# A minibinder's interface with an Arabidopsis ARM repeat protein

A phenylalanine on a short loop stood out in an otherwise largely helical site on the target, an ARM repeat superfamily protein from Arabidopsis. The binder was a 70-residue minibinder.

Target sequence: MRGPIETVIRSGAVHRLIQFLLDESFPKLQSVIDANLIPTLVKLAQNAEFDMKKESVCAISNATLLGSHDQIKYMVEQSCIKPLCDILFCPDVKTILKCLDGMENTLKVGEAEKNAGDDVSWYTRLIEAEGLDKILNLQRHENIEIYDKALKILQTYWLEEDDEDIQQPPS

Starting design: PPSRAARRLLLFIRLLLALLLLYEPGDDDYDFEEEFAEEEPDDEELRRALEAFRRRARAVKRAKAERRAA

Here is the predicted structure of the unmutated complex.
Amino acid sequence: MRGPIETVIRSGAVHRLIQFLLDESFPKLQSVIDANLIPTLVKLAQNAEFDMKKESVCAISNATLLGSHDQIKYMVEQSCIKPLCDILFCPDVKTILKCLDGMENTLKVGEAEKNAGDDVSWYTRLIEAEGLDKILNLQRHENIEIYDKALKILQTYWLEEDDEDIQQPPS
Amino acid sequence: PPSRAARRLLLFIRLLLALLLLYEPGDDDYDFEEEFAEEEPDDEELRRALEAFRRRARAVKRAKAERRAA
Repeated sequence: MRGPIETVIRSGAVHRLIQFLLDESFPKLQSVIDANLIPTLVKLAQNAEFDMKKESVCAISNATLLGSHDQIKYMVEQSCIKPLCDILFCPDVKTILKCLDGMENTLKVGEAEKNAGDDVSWYTRLIEAEGLDKILNLQRHENIEIYDKALKILQTYWLEEDDEDIQQPPS
Repeated sequence: PPSRAARRLLLFIRLLLALLLLYEPGDDDYDFEEEFAEEEPDDEELRRALEAFRRRARAVKRAKAERRAA
């Protein structure tokens, strides 16, 4: 089985990336998408050695921070959520914070775009499946910024409502 | 140790990330000169990509500094 670097080289992604970097106009996120670089970043974030994985994940997360609703939908469709969640166990504080920022923006977009009648957005369900246990574990982290950001996300999207009205009929 | 192909790709990905960081609001403290100060690429495409990035980054920082001074 070919490794992830060889797969990326064979796809022609390195050539597209070089042409993108040599274009002296400032790149917009849509230019990155149009160059078909998001699937490449996701593959590297999933399968490469840690240094490459870290840089690829940070690029993906920064893209989610800059993205429109449609651009974020596209990136989620390219399976960007799992690598963002998986790296939350890494030792690098700045990487964890960047990934939490990207997840938070994705969750906000999910709430804004969910169908009437849905209680939970698809993006919230995806992050729950791939990363809720990791976000919960970050509440044990020594870094106060990580702790605070993880707690805010949990309180916003996974706070259990009080059901006392169901058990105590109105007076 | 990483192959030459892997080291090339890592540098290109780092440049892509740096371009995205240059336009993030409120990230005026990003020091791209220090980030890439020790890079001595061993091929022409890497060298050209790094120099194109440096020209753009300096122009962005100059423009940000001019807005603050006004």

All structures and effects on binding described here were computed, and none was measured. The binder's first helix lay along a mostly hydrophobic surface, while its third met target Ile18, Leu21, Leu22 and the loop bearing Phe26. Each step made two replacements in the running best, initially the starting design.

## The hydrophobic surface and the neighbouring loop

Step 1 combined Ile13Leu and Arg56Lys. Binder Ile13 had touched target Leu41, Leu44 and Glu55, while binder Arg56 met target Phe26 and hydrogen-bonded to the target's Glu24 backbone. Put simply, the variant was predicted to stick about as before, and it was not kept. In a shifted pose, the leucine met target Leu17, Leu37 and Leu41, and the lysine bonded to the backbone of target Phe20, Leu21 and Asp23. Similar chemistry probably allowed comparable interactions.

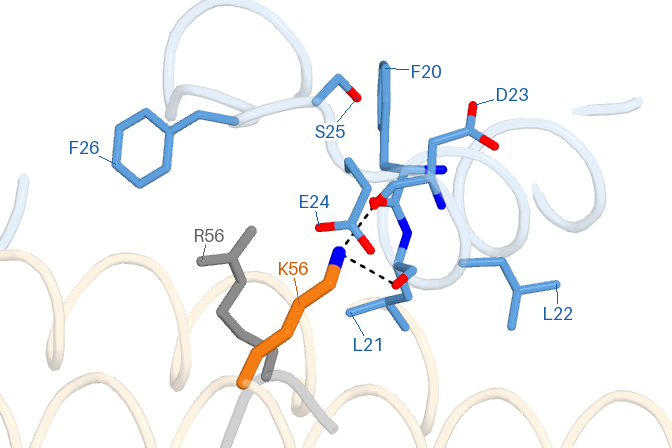
Arg56Lys, with the old side chain gray, the new one orange and target residues Phe20 to Phe26 blue. Dashes in these pictures mark polar contacts in a single prediction; some don't hold up in repeat predictions, and the text doesn't count them.

Step 2 introduced Leu10Arg and Glu24Trp. The leucine had rested against target Asp51, Met52 and Glu55, and the glutamate had paired with target Lys98. With these replacements, the target was expected to find the binder a looser partner. The arginine formed salt bridges with target Glu49 and Asp51, and the tryptophan reached target Leu29, Val32, Ala63 and Leu66. These gains apparently did not repay losing the Lys98 bridge and binder Leu20's backbone hydrogen bond to target Asn62.

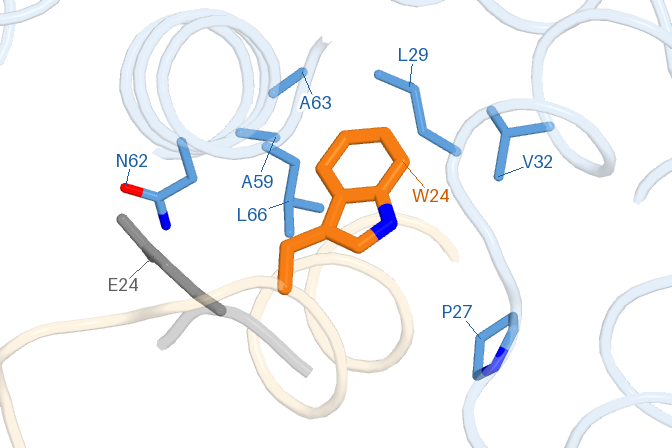
Glu24Trp near target Leu29, Val32, Ala63 and Leu66, with the old binder laid onto the new pose.

Step 3 paired Leu9Trp, at a leucine nestled among target Ile5, Val8, Leu44 and Met52, with Arg56Ser, at the arginine holding the target loop. The variant gave a large loss of predicted affinity. It could not be placed reliably; tryptophan may have been too bulky, or serine too short to reach the loop.

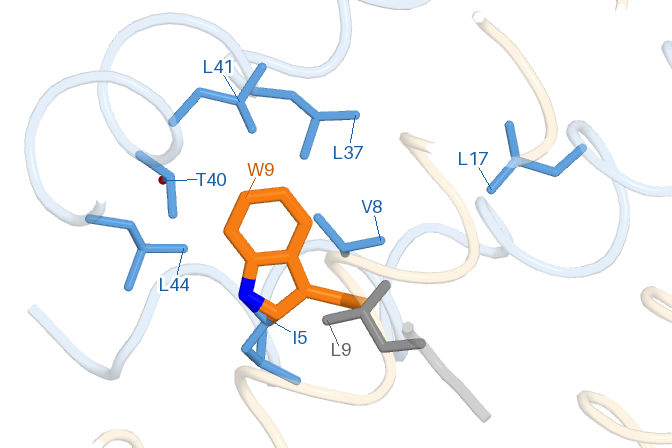
Leu9Trp among target Ile5, Val8, Leu41 and Leu44.

Step 4 made Ala5Met, where alanine had only grazed target Ile5 and Ile9, and Arg56His, where arginine had engaged target Glu24 and Phe26. The pair was predicted to render the binder less potent at binding than the running best. The new contacts were uncertain, although histidine plausibly lacked the reach and charge shared by arginine and lysine.

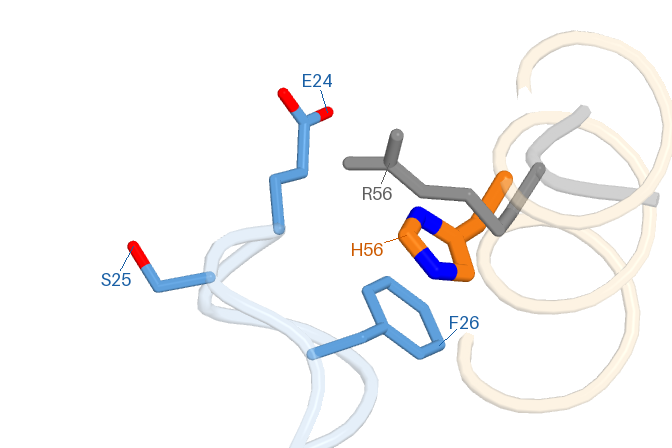
Arg56His beside target Glu24, Ser25 and Phe26.

In step 5, Leu17Phe replaced a leucine lying on target Cys58 and Ala59, and Arg56Leu replaced the same loop-binding arginine. In short, the modelled binder stuck far less tightly. No dependable arrangement emerged, but a leucine side chain could not have supplied the arginine's hydrogen bond.

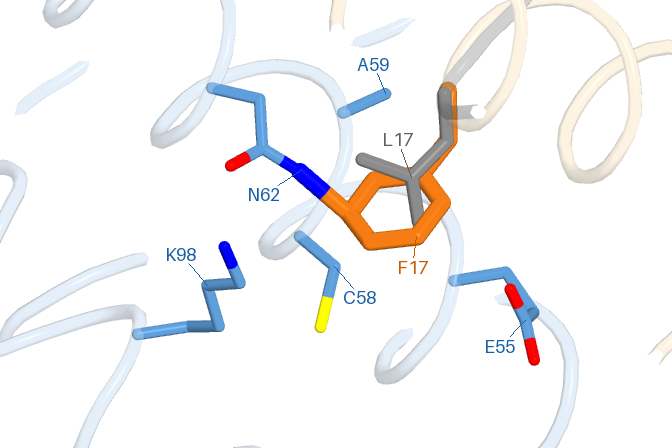
Leu17Phe near target Glu55, Cys58, Ala59 and Asn62.

Step 6 repeated Leu17Phe, now with Glu45Asp at a contact with target Ile18. The target was predicted to find this an essentially unchanged partner, and the starting design stayed. The pose shifted, with phenylalanine among target Leu29, Val32, Leu41, Ala59, Ala63 and Leu66, and aspartate still on Ile18. The ring thus seemed tolerable, pointing to Arg56Leu as the likelier liability in step 5.

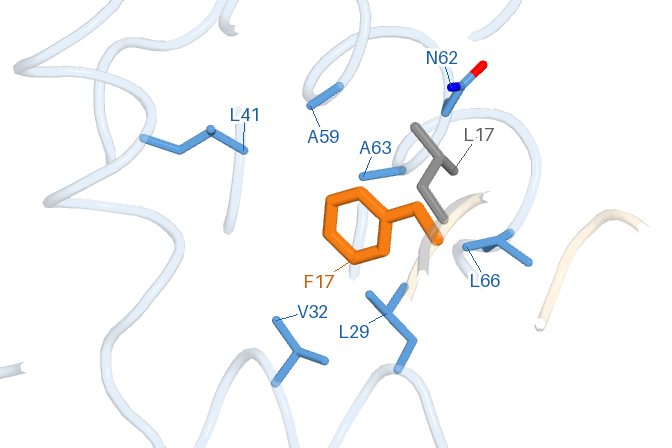
Leu17Phe among target Leu29, Val32, Ala59 and Leu66, with the old binder laid onto the new pose.

## The flanks and centre of the site

Step 7 combined Ala5Phe and Ala49Trp. The first alanine had skimmed target Ile5 and Ile9, and the second had sat against target Leu21. Predicted affinity fell steeply. The complex was too uncertain to read, though a large ring in an alanine's place could have crowded the interface.

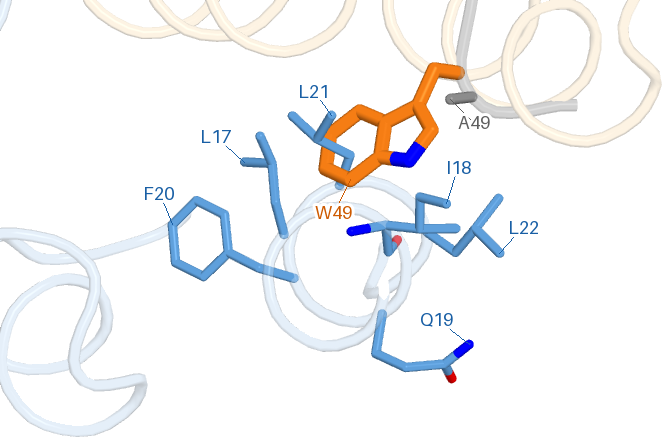
Ala49Trp near target Ile18, Leu21 and Leu22, with the variant laid onto the earlier pose.

Step 8 made Tyr23Phe and Ala49Tyr, at residues touching target Phe26 and Leu21, respectively. In the prediction, they left the binder about as potent at binding as the running best, and neither was retained. The phenylalanine met target Phe26, Pro27, Lys28 and Leu66, and the tyrosine met target Ile18 and Leu22. Binder Leu19 and Arg48 lost their contacts with target Pro27 and Leu22, perhaps cancelling the gains. Position 49 evidently had room for some rings.

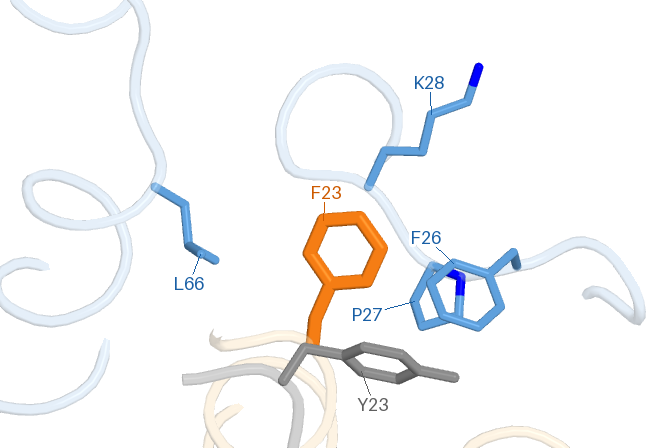
Tyr23Phe beside target Phe26, Pro27, Lys28 and Leu66.

Step 9 introduced Leu20Val and Glu45Phe. The leucine had touched target Leu66 and bonded through its backbone to target Asn62; the glutamate had leaned on target Ile18. Put simply, the pair was computed to make the binder stick much less tightly. No trustworthy pose resulted. Valine, shorter and less suited to helices, may have unsettled its site, although the phenylalanine could also have been responsible.

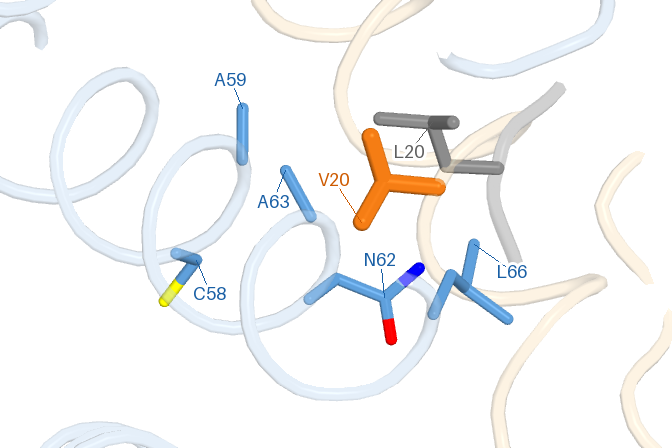
Leu20Val near target Asn62, Ala63 and Leu66, with the variant laid onto the earlier pose.

Step 10 tested Tyr23Trp and Glu45Gly, whose original side chains had met target Phe26 and Ile18, respectively. With both engineered in, the target was expected to find a looser partner. Tryptophan still touched only Phe26, glycine made no lasting contact, and binder Leu20 lost its bond to target Asn62. Lost contacts and glycine's flexibility within a helix may both have contributed.

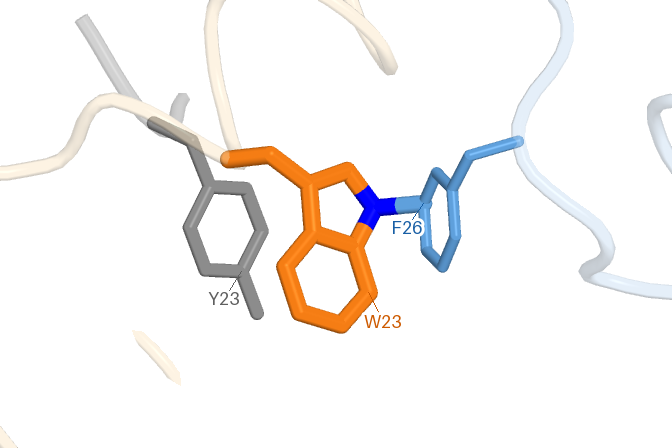
Tyr23Trp beside target Phe26, with the old binder laid onto the new pose.

Step 11 joined Ile13Arg, at the isoleucine on target Leu41, Leu44 and Glu55, with Glu24Asp, at the glutamate bridging to target Lys98. This variant showed a large predicted loss of affinity. Its placement was unresolved, but burying a charge among leucines was a likely cost, possibly compounded by the shorter acid.

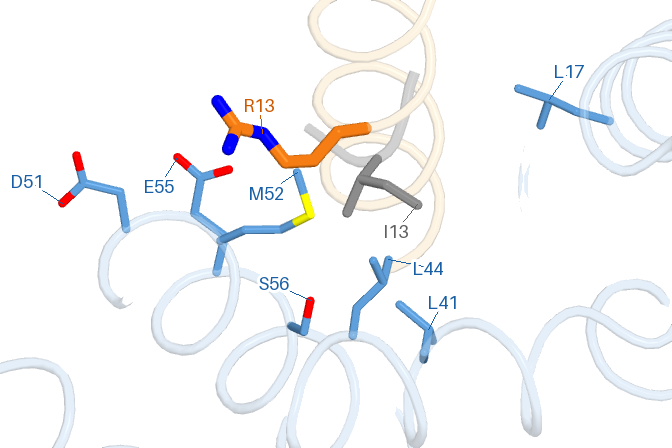
Ile13Arg among target Leu17, Leu41, Leu44 and Glu55.

Step 12 made Arg14Tyr and Leu15Glu, where arginine had lain against target Glu55 and leucine against target Leu21. The replacements were predicted to render the binder far less potent at binding than the running best. No contacts could be assigned with confidence. Removing a positive charge near an acid and placing a negative one against a leucine were both plausible causes.

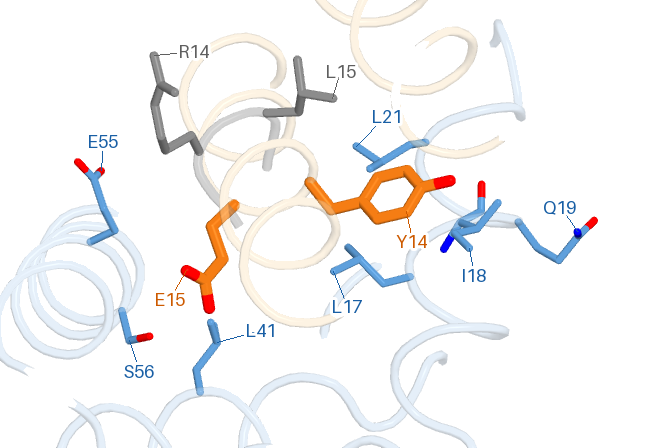
Arg14Tyr and Leu15Glu near target Ile18, Leu21 and Glu55, with the variant laid onto the earlier pose.

## Along the binder's first helix

Step 13 combined Ala5Phe and Tyr23Gln. The alanine had scarcely reached target Ile5 and Ile9, and the tyrosine had rested on target Phe26. In short, the binder was predicted to stick more tightly, and it became the running best. The phenylalanine settled on target Ile9, and glutamine kept the Phe26 contact. As the pose shifted, binder Leu10 gained target Leu44 and Ser56, while binder Leu9 left target Ile5, Leu44 and Met52. Better hydrophobic coverage at position 5 may have helped, though neither replacement was isolated. The result also cast suspicion on Ala49Trp in step 7.

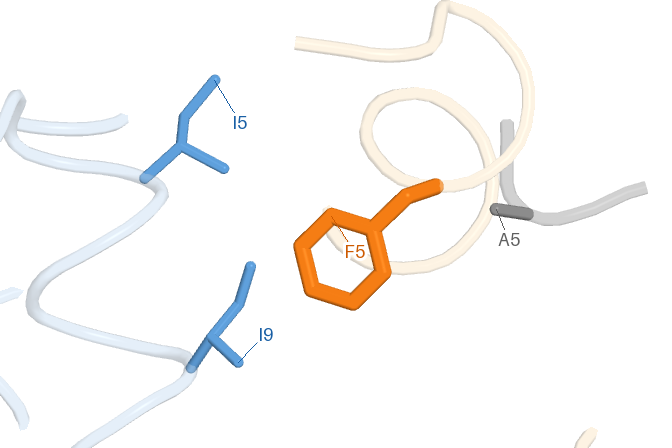
Ala5Phe beside target Ile5 and Ile9.

Step 14 introduced Leu19Tyr and Glu34Ile. In the new running best, the leucine had brushed target Leu21, and the glutamate, on the second helix, had formed a salt bridge with target Lys94. The target was expected to find this variant a much looser partner. Tyrosine reached target Leu21, Glu24 and Phe26, but isoleucine found no stable contact. Binder Leu15 left target Leu21, and binder Arg56 lost its bonds to the backbone of target Phe20 and Leu21. Together with the missing salt bridge, these losses probably outweighed the added packing.

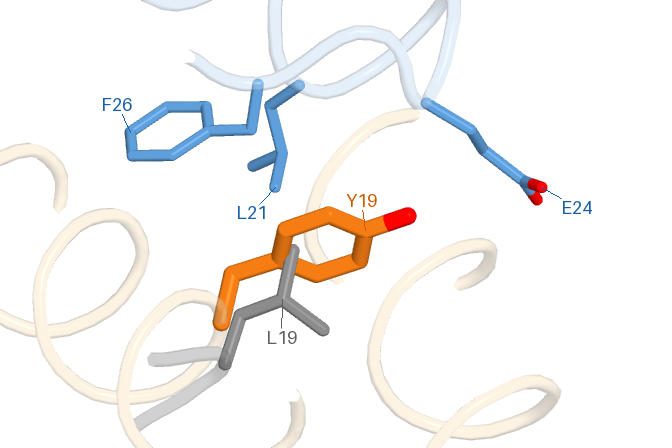
Leu19Tyr beside target Leu21, Glu24 and Phe26.

Step 15 made Leu9Val and Phe12Trp, where leucine had touched target Val8 and phenylalanine had covered target Val14 and Ile18. Computed affinity dropped sharply. No reliable pose was found; valine may have left a gap, or tryptophan may have overfilled its space.

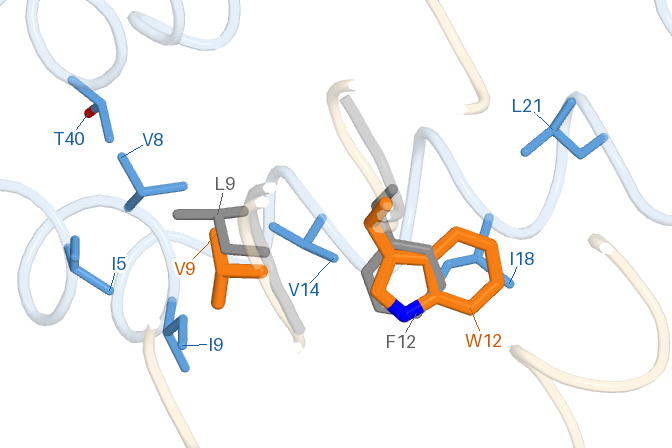
Leu9Val and Phe12Trp near target Val8, Val14, Ile18 and Leu21.

Step 16 paired Leu21Gln with Glu24Ile. The leucine had lain on target Asn62 and Leu66, and the glutamate now rested on Leu66 without its earlier salt bridge. The pair was predicted to render the binder far more potent at binding than the running best, and both replacements were carried forward. Glutamine hydrogen-bonded to target Asn62 and Lys98, while isoleucine fitted against target Asn62, Leu65 and Leu66. The pose shifted again, returning binder Leu9 to target Leu44 and Met52. The exchange probably matched polar and hydrophobic groups to like partners, though the separate contributions remained unknown.

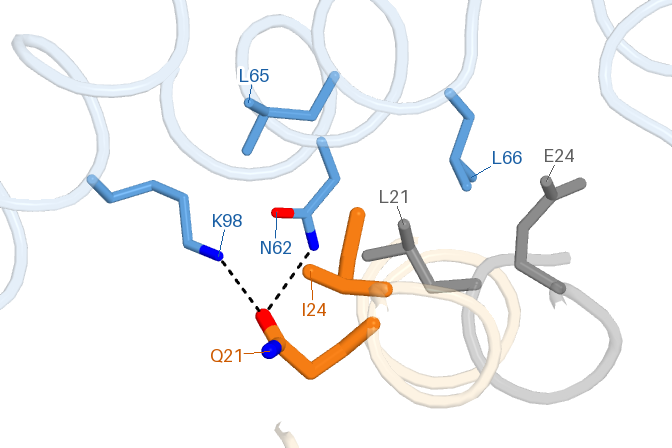
Leu21Gln and Glu24Ile beside target Asn62, Leu65, Leu66 and Lys98.

Step 17 tested Leu20Tyr and Gln23Trp. The leucine had touched target Asn62 and Leu66; the glutamine had met target Phe26, Pro27 and Leu66 and bonded to the Pro27 backbone. Put simply, the modelled binder stuck far less tightly. Its position was uncertain, but the large rings may have crowded target Leu66 and sacrificed the glutamine's hydrogen bond.

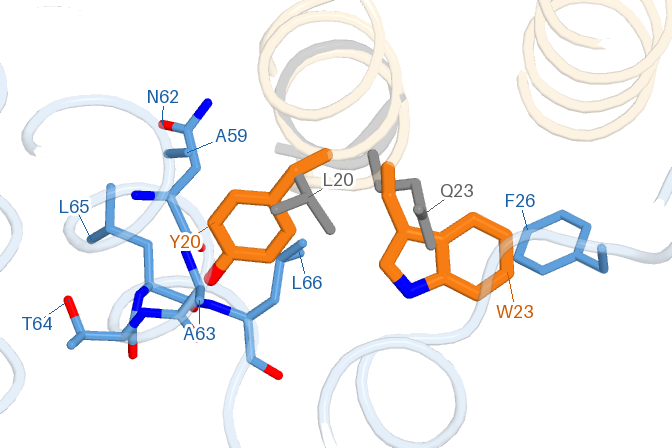
Leu20Tyr and Gln23Trp near target Phe26, Asn62 and Leu66, with the variant laid onto the earlier pose.

## The whole interface

The best design overall came from step 16 and carried Ala5Phe, Leu21Gln, Tyr23Gln and Glu24Ile. Its interface was modelled confidently, and its predicted binding far exceeded that of the start.

Final design: PPSRFARRLLLFIRLLLALLQLQIPGDDDYDFEEEFAEEEPDDEELRRALEAFRRRARAVKRAKAERRAA

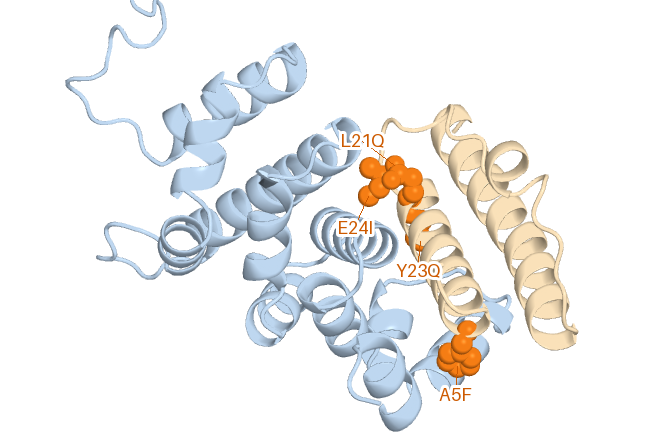
The final complex, with the target pale blue, the binder pale orange and side chains differing from the start shown as orange spheres.

The predictions favored a hydrophobic face on the first helix, with binder Phe5, Leu9, Leu10, Phe12, Ile13, Leu15, Leu16, Leu17 and Leu20 spanning the surface from target Ile5 to Leu66. At the helix's far end, they favored hydrogen-bonding glutamines at binder positions 21 and 23, followed by isoleucine at 24 against target Leu65 and Leu66. Beside the target's Phe26 loop, they favored a long, positively charged side chain at binder position 56 that could bond to the backbone.

Because replacements came in pairs, the cautions were tentative. The predictions argued against charges at binder positions 13 and 15, shorter side chains at 56, valine or tyrosine at 20, tyrosine at 19, and tryptophan at 9, 12, 23, 24 or 49.